Side-chain replacements in a nanobody against an archaeal NADPH-dependent oxidoreductase

The surface that the nanobody covered on its target, an archaeal NADPH-dependent oxidoreductase, consisted mainly of a helical face and the loops around it. Methionine, alanine and leucine made the helical face largely nonpolar, while the loops offered charged side chains and exposed backbone groups. All structures and binding outcomes described here were computed predictions, and none was measured experimentally.

Target sequence: MGKVAIWAASTGKNMELAEKFADELKLQGHEADIVDLCGLEFPLFSPKLAATIMPLDGMADLMLRLSSADAWVVCAPEYNGLNPPSLANTVAWLSKEGDDFRALFNEKPVGLATASGGGGEYVITAMRMQFAYLGCTVVGRVVISKSWKEANPESITAVVDSLNKLIS

Starting nanobody sequence: QVQLVESGGGLVQAGGSLRLSCAASGFTVSKYWNAWYRQAPGKQRELVAAILFSVSTSYADFVKGRFTISRGNAKNTVYLQMNSLSVEDTAVYYCATIKIRDSRRLLFYWGQGTQVTVSS

Backbone model:
Amino acid sequence: MGKVAIWAASTGKNMELAEKFADELKLQGHEADIVDLCGLEFPLFSPKLAATIMPLDGMADLMLRLSSADAWVVCAPEYNGLNPPSLANTVAWLSKEGDDFRALFNEKPVGLATASGGGGEYVITAMRMQFAYLGCTVVGRVVISKSWKEANPESITAVVDSLNKLIS
Amino acid sequence: QVQLVESGGGLVQAGGSLRLSCAASGFTVSKYWNAWYRQAPGKQRELVAAILFSVSTSYADFVKGRFTISRGNAKNTVYLQMNSLSVEDTAVYYCATIKIRDSRRLLFYWGQGTQVTVSS
Repeated sequence: MGKVAIWAASTGKNMELAEKFADELKLQGHEADIVDLCGLEFPLFSPKLAATIMPLDGMADLMLRLSSADAWVVCAPEYNGLNPPSLANTVAWLSKEGDDFRALFNEKPVGLATASGGGGEYVITAMRMQFAYLGCTVVGRVVISKSWKEANPESITAVVDSLNKLIS
Repeated sequence: QVQLVESGGGLVQAGGSLRLSCAASGFTVSKYWNAWYRQAPGKQRELVAAILFSVSTSYADFVKGRFTISRGNAKNTVYLQMNSLSVEDTAVYYCATIKIRDSRRLLFYWGQGTQVTVSS
């Protein structure tokens, strides 16, 4: 009985994975909110640009959606063994909203998932490190979907079950 | 003591304009998120507009283009400029200051509300 925001860091297979998470969340009685990171169109983060203290179209809406959610699921591809630019850039901008960069992240339950052409373990590791550093409570179970082997639906359920225990 | 006091409401004809003010004491408005909410009789309180620490803004779909949220930092005041008002905008308007305590909780500090009545 909560709200879960699902970060979709690419428009293809990870959006499809985000939709599968949304379906499972709705089946379990949650509201699901898919946030399309590629659609945000934030400029490339730089310290110089951030120092100008200028409005970013979509930032307030994003912050309200993420902060009002009881948990997150992050669905991201593995680009060159690490996070995609859409995810890295979004996190960089979110960290500059206020004087406490951890306020958005502290104790947020987060599930991690990837739809990747190959391994996926590197991006899972990178995301776990980053979100844990920011103060999130990162669920131990993950979903890895590969181009030759779709993720087991039971893995999606396991991640959502873990989030349920942290929400309540 | 943290306090928010709204003013500027009243009766206005459809198509008219009003400027709501929210004077804050006990804290600095620019250090937090500020928002306007409204509540019509028999309805739930709903977000109208928000302005973040970074001055980024968000507007509800029903008011986009007609209303503008802003801050006057020298006066420690949050404003809502409302143009092209219609009867559906009739409600009590509340100023809110929002603090993210941790990512799972928002702390709201509310004003007393100011009535806006739009006549046809």

The binder's three complementarity-determining loops, CDR1 to CDR3, all reached this surface. Each trial made one or more replacements in the best design so far, called the template, and was judged against it.

Trial 1. The model estimated that S56K greatly diminished binding. In the template, Ser56 of CDR2 formed a hydrogen bond with the backbone of target Leu56 and rested against target Met59 and Ala60. The lysine variant could not be placed reliably on the target. A long, charged side chain probably could not reproduce a hydrogen bond made at such short reach.

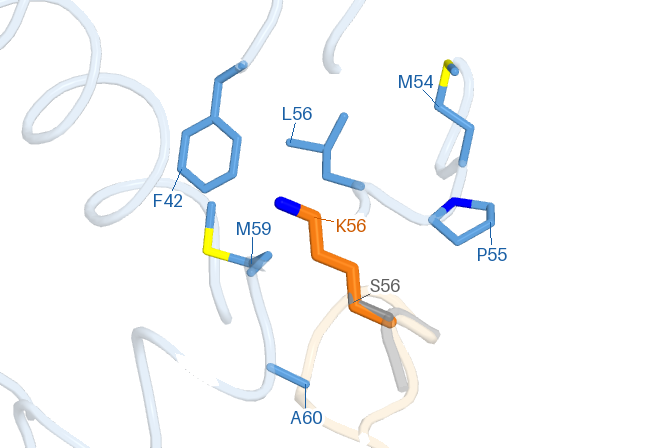
S56K laid onto the template's pose near target Leu56, Met59 and Ala60, with the old side chain in gray, the new one in orange and target residues in blue. The close-ups each come from a single predicted structure, whose polar contacts are dashed; a bond that most other predictions lack is treated as absent in the text.

Trial 2. As a result of I100P, predicted affinity toward the target fell. Ile100 of CDR3 had made a nonpolar contact with target Ala103, and with proline no dependable binding mode emerged. Proline is shorter and restricts the backbone, so either a lost contact or an altered loop shape could have been responsible.

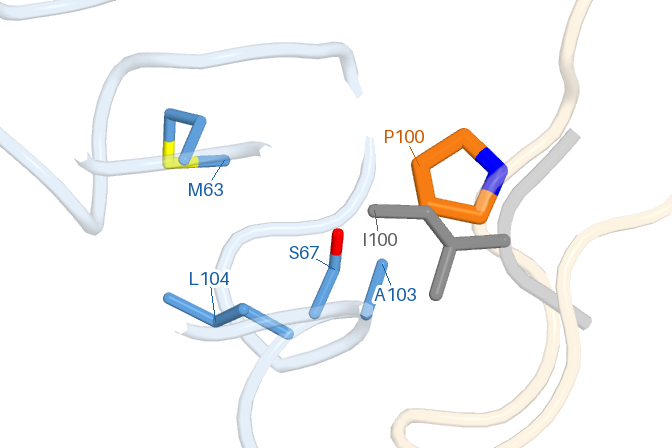
I100P beside target Met63, Ser67, Ala103 and Leu104.

Trial 3. Modelled engagement of the target by the R104F variant waned sharply. Arg104 of CDR3 had lain along target Glu107 and Pro109 and donated a hydrogen bond to the backbone of target Leu166. The variant's position was uncertain. Phenylalanine has neither a side-chain donor nor a positive charge to complement the glutamate, which may explain the decline.

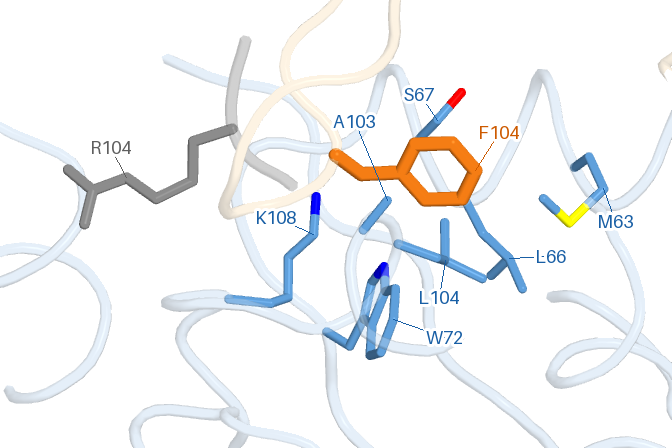
R104F superimposed on the template's pose, with target Ser67, Trp72, Leu104 and Lys108 among the residues drawn.

Trial 4. It seemed from the prediction that the W33F/S54N/L106Y variant bound much less strongly than the template. Trp33 of CDR1 had covered target Met63, Leu64 and Ser67. Ser54 of CDR2 had hydrogen-bonded to target Glu97 through both backbone and side chain, and Leu106 of CDR3 had only grazed target Ser67. No reliable complex was obtained, and this trial alone could not divide the loss among the replacements.

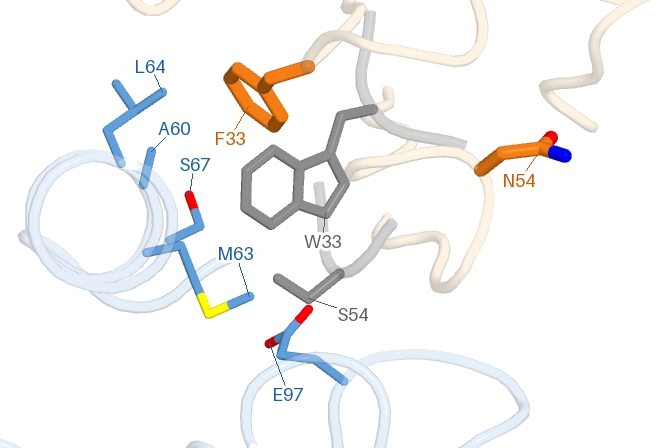
W33F and S54N with target Met63, Leu64, Ser67 and Glu97.

Trial 5. On a first computed reading, S56I seemed to hurt binding badly. Isoleucine removed the binder hydroxyl that had bonded to the backbone of target Leu56, and the variant found no well-defined seat. Since a nonpolar and a charged replacement had both fared poorly, the position appeared to favor serine's small size, its hydroxyl, or both.

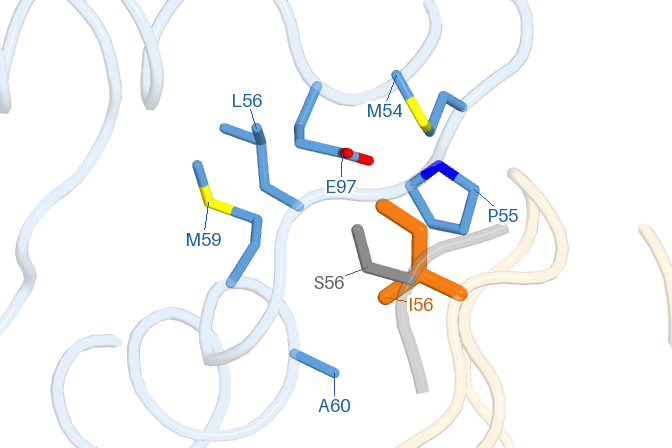
S56I among target Pro55, Leu56, Met59 and Ala60.

Trial 6. The W33F variant looked, in the model, like a worse binder than the template. Taken alone, this replacement again left the complex poorly defined. The smaller ring may have fitted target Met63, Leu64 and Ser67 less well than tryptophan had. The loss was milder than in trial 4, suggesting that S54N, L106Y or both had added to the damage there.

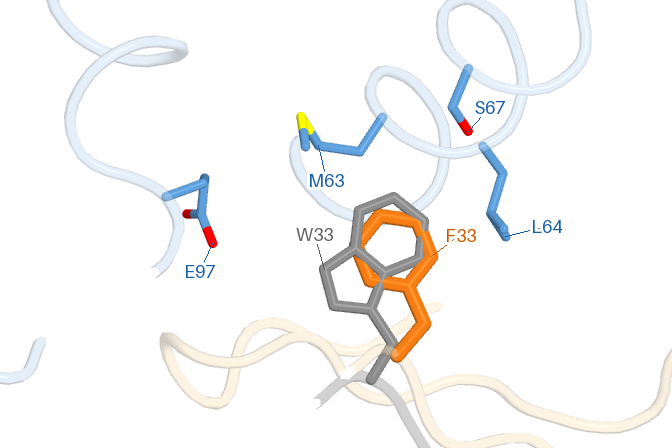
W33F facing target Met63, Leu64 and Ser67.

Trial 7. The model estimated that V55G/S103G greatly boosted binding. In CDR2, Val55 had leaned on target Pro55, which Gly55 scarcely reached. In CDR3, Gly103 gave up serine's side-chain hydrogen bonds and its packing against target Leu104, Phe105 and Lys108, but kept the backbone hydrogen bonds to target Ala103, Asn106 and Lys108. Binder Ser56 gained a hydrogen bond to the backbone of target Ala60, and binder Ser58 one to target Asp61, while binder Leu52 and Ser56 lost contact with target Met59. The glycines may have let the loops settle more comfortably, although neither was tested alone. This variant became the template.

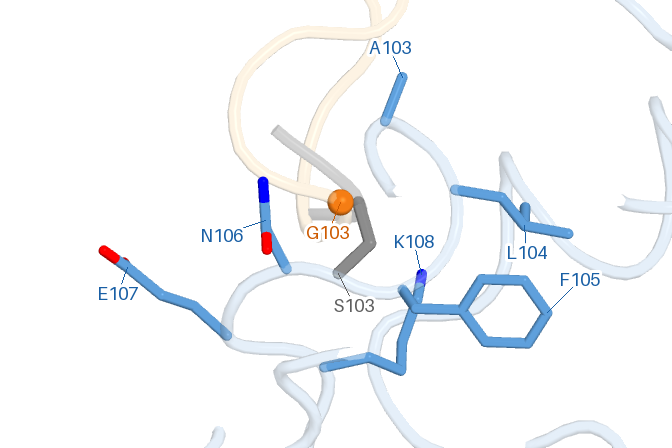
S103G against the target segment from Ala103 to Lys108.

Trial 8. As a result of W33H, much of the predicted affinity was lost. Histidine put a smaller, more polar ring where the binder's tryptophan had met target Met63, Leu64 and Ser67, and no trustworthy arrangement was found. This mostly nonpolar patch probably offered little compensation for burying a polar group.

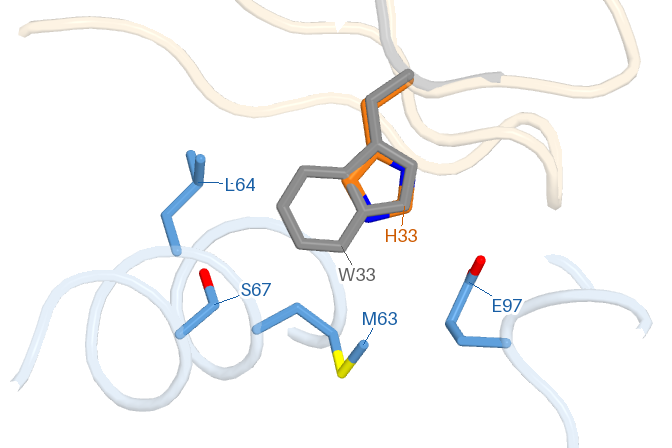
W33H overlaid on the template's pose near target Met63, Leu64 and Ser67.

Trial 9. Computed engagement of the target by the G103I variant waned. The backbone hydrogen bonds from binder Gly103 to target Ala103, Asn106 and Lys108 disappeared, and Ile103 merely brushed target Glu107. Binder Phe53 also lost its backbone hydrogen bond to target Glu97, and binder Arg104 its packing against target Glu107. A bulky, branched side chain apparently prevented the close backbone approach that both serine and glycine had allowed.

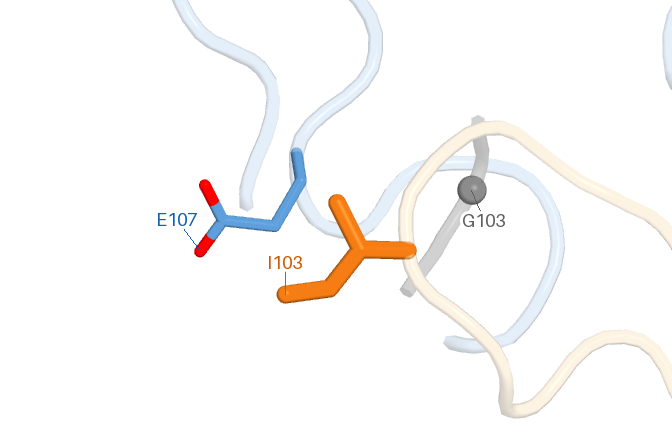
G103I near target Glu107, with the template laid onto the variant's pose.

Trial 10. It seemed that the R101I variant bound the target more strongly than the template in the prediction. Neither arginine nor isoleucine at this CDR3 position touched the target consistently. Binder Asp102 gained a contact with target Asn106, while binder Ser58 lost its hydrogen bond to target Asp61. These changes did not clearly explain the gain, which may have arisen indirectly through loop shape. The replacement was carried forward in the new template.

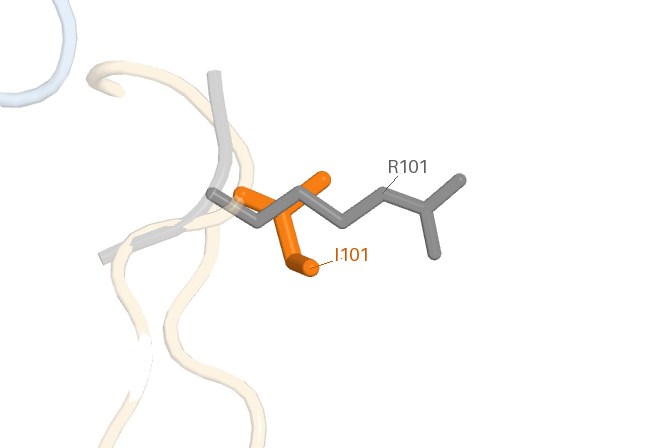
R101I, with no target residue near enough to be drawn.

Trial 11. At a glance, W33N seemed to hurt predicted binding severely. Asparagine replaced the broad ring of binder Trp33 with a short amide, and the variant could not be positioned with confidence. As with histidine, a polar side chain was probably a poor partner for target Met63 and Leu64.

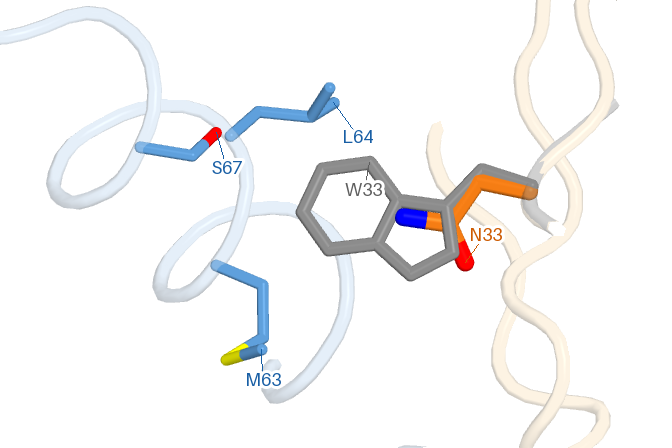
W33N placed on the template's pose beside target Met63, Leu64 and Ser67.

Trial 12. The T57F variant looked like a far worse binder than the template in the model. Thr57 of CDR2 had made only glancing contact with target Ala60. Phe57 lay against target Pro55 and Asp57 and formed backbone hydrogen bonds with target Leu56, Gly58 and Met59. Binder Leu52 and Ser56 regained target Met59, and Ser56 also pressed on target Leu56. However, binder Ser56 lost both its hydrogen bond and its packing with target Ala60, and binder Ser54 lost contact with target Pro55. The new contacts may therefore have come at the price of shifting CDR2 out of a better arrangement.

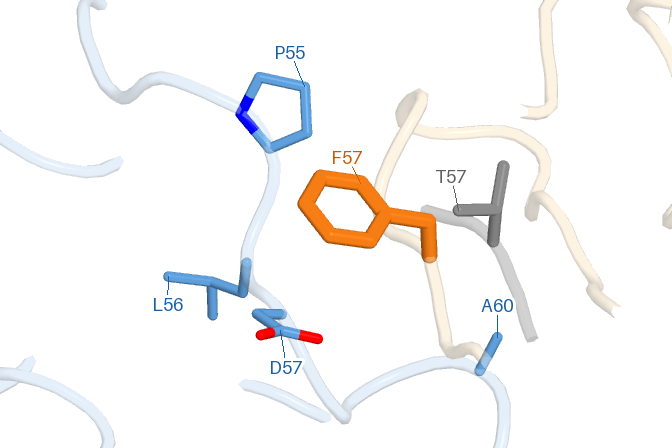
T57F with target Pro55, Leu56, Asp57 and Ala60.

Trial 13. The model estimated that W33L/D102H/R104W greatly diminished binding. Of tryptophan's partners, binder Leu33 kept only target Leu64. Binder His102 hydrogen-bonded to target Glu107 but lost aspartate's contact with target Asn106. Binder Trp104 kept arginine's contacts with target Glu107 and Pro109, added target Asp70 and Lys108, and bonded to the Glu107 backbone. Binder Leu52, Ser58 and Ile100 gained contacts with target Met59, Asp61 and Ser67, respectively. The contacts did not account for so large a loss, although removing a positive charge near Glu107 may have mattered, as in trial 3.

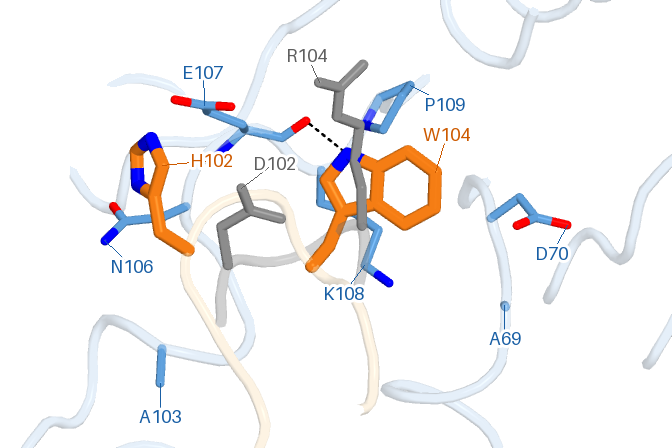
R104W and D102H beside target Asp70, Asn106, Glu107, Lys108 and Pro109.

Trial 14. As a result of W33I/F53P/D102S, a great deal of predicted affinity was gained. Binder Ile33 only skimmed target Leu64, leaving most of tryptophan's patch uncovered. In CDR2, Phe53 had spanned target Glu97, Gly98 and Asp99, whereas Pro53 met Gly98 alone. Binder Ser102 kept the contact with target Asn106 and dropped that with Glu107. Binder Leu52, Ser58 and Ile100 made the same gains as in trial 13, while binder Ser54 lost its contact with target Pro55 and its backbone hydrogen bond to target Glu97. Removing aspartate may have relieved repulsion from target Glu107, and proline may have stiffened CDR2, but no replacement was isolated. All three entered the template.

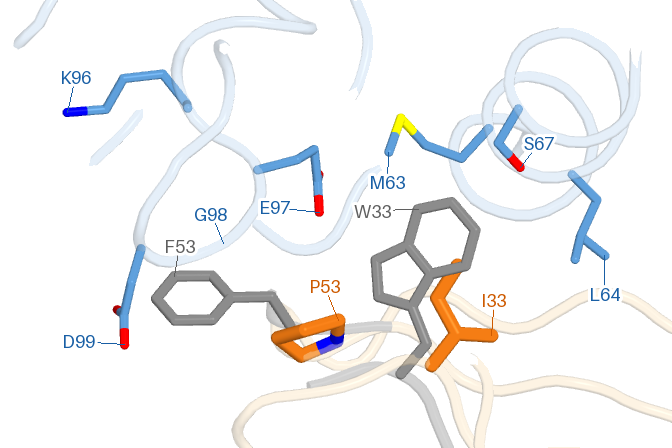
F53P and W33I with target Met63, Leu64, Ser67, Glu97, Gly98 and Asp99.

Trial 15. Predicted engagement of the target by the L52Y variant waned steeply. Leu52 of CDR2 had nestled among target Met59, Ala60, Met63 and Glu97, and the tyrosine variant had no dependable placement. Its longer, rigid ring and polar tip probably did not fit this largely nonpolar space, and the template was retained.

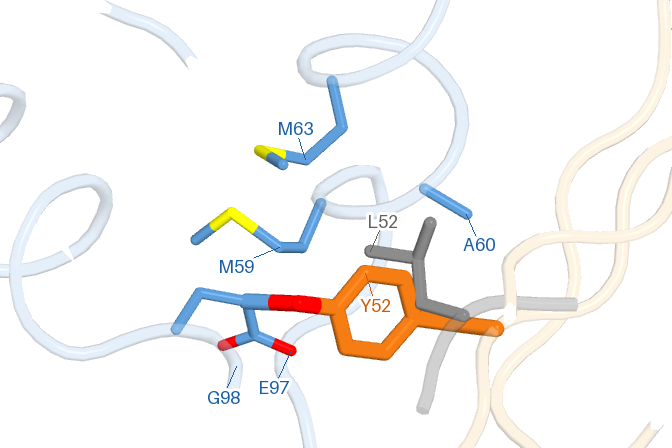
L52Y among target Met59, Ala60, Met63 and Glu97.

The best design overall was that of trial 14, which carried W33I/F53P/V55G/R101I/D102S/S103G and was predicted to bind far better than the starting nanobody.

Final nanobody sequence: QVQLVESGGGLVQAGGSLRLSCAASGFTVSKYINAWYRQAPGKQRELVAAILPSGSTSYADFVKGRFTISRGNAKNTVYLQMNSLSVEDTAVYYCATIKIISGRRLLFYWGQGTQVTVSS

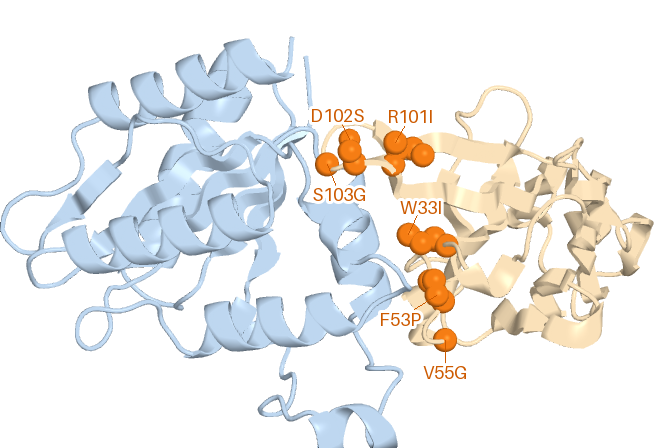
The whole final complex, with the target in pale blue, the binder in pale orange and the side chains that differ from the start as orange spheres.

The predictions favored an interface carried by CDR2 and CDR3. In CDR2, they favored an aliphatic Leu52 against target Met59, Ala60 and Met63, with small hydroxyl side chains nearby: Ser54 for target Glu97, Ser56 for the backbone of target Leu56 and Ala60, and Ser58 against target Ala60 and Asp61. In CDR3, they favored a nonpolar Ile100 against target Ser67 and Ala103, a Gly103 small enough for backbone pairing, and Arg104 to reach target Glu107 and the backbone of target Leu166. Binder Ile101 helped without steady contact, while Ile33, Pro53, Gly55, Ser102 and Gly103 improved on their starting residues only in combination.

The replacements to avoid, by these predictions, were bulkier side chains at binder positions 52, 56, 57 and 103, proline at 100 and aromatic residues at 104. At binder position 33, polar residues fared very poorly and phenylalanine poorly, although tryptophan was dispensable in one combination. On this surface, compact side chains and preserved backbone hydrogen bonds were a better guide to predicted binding than added contact.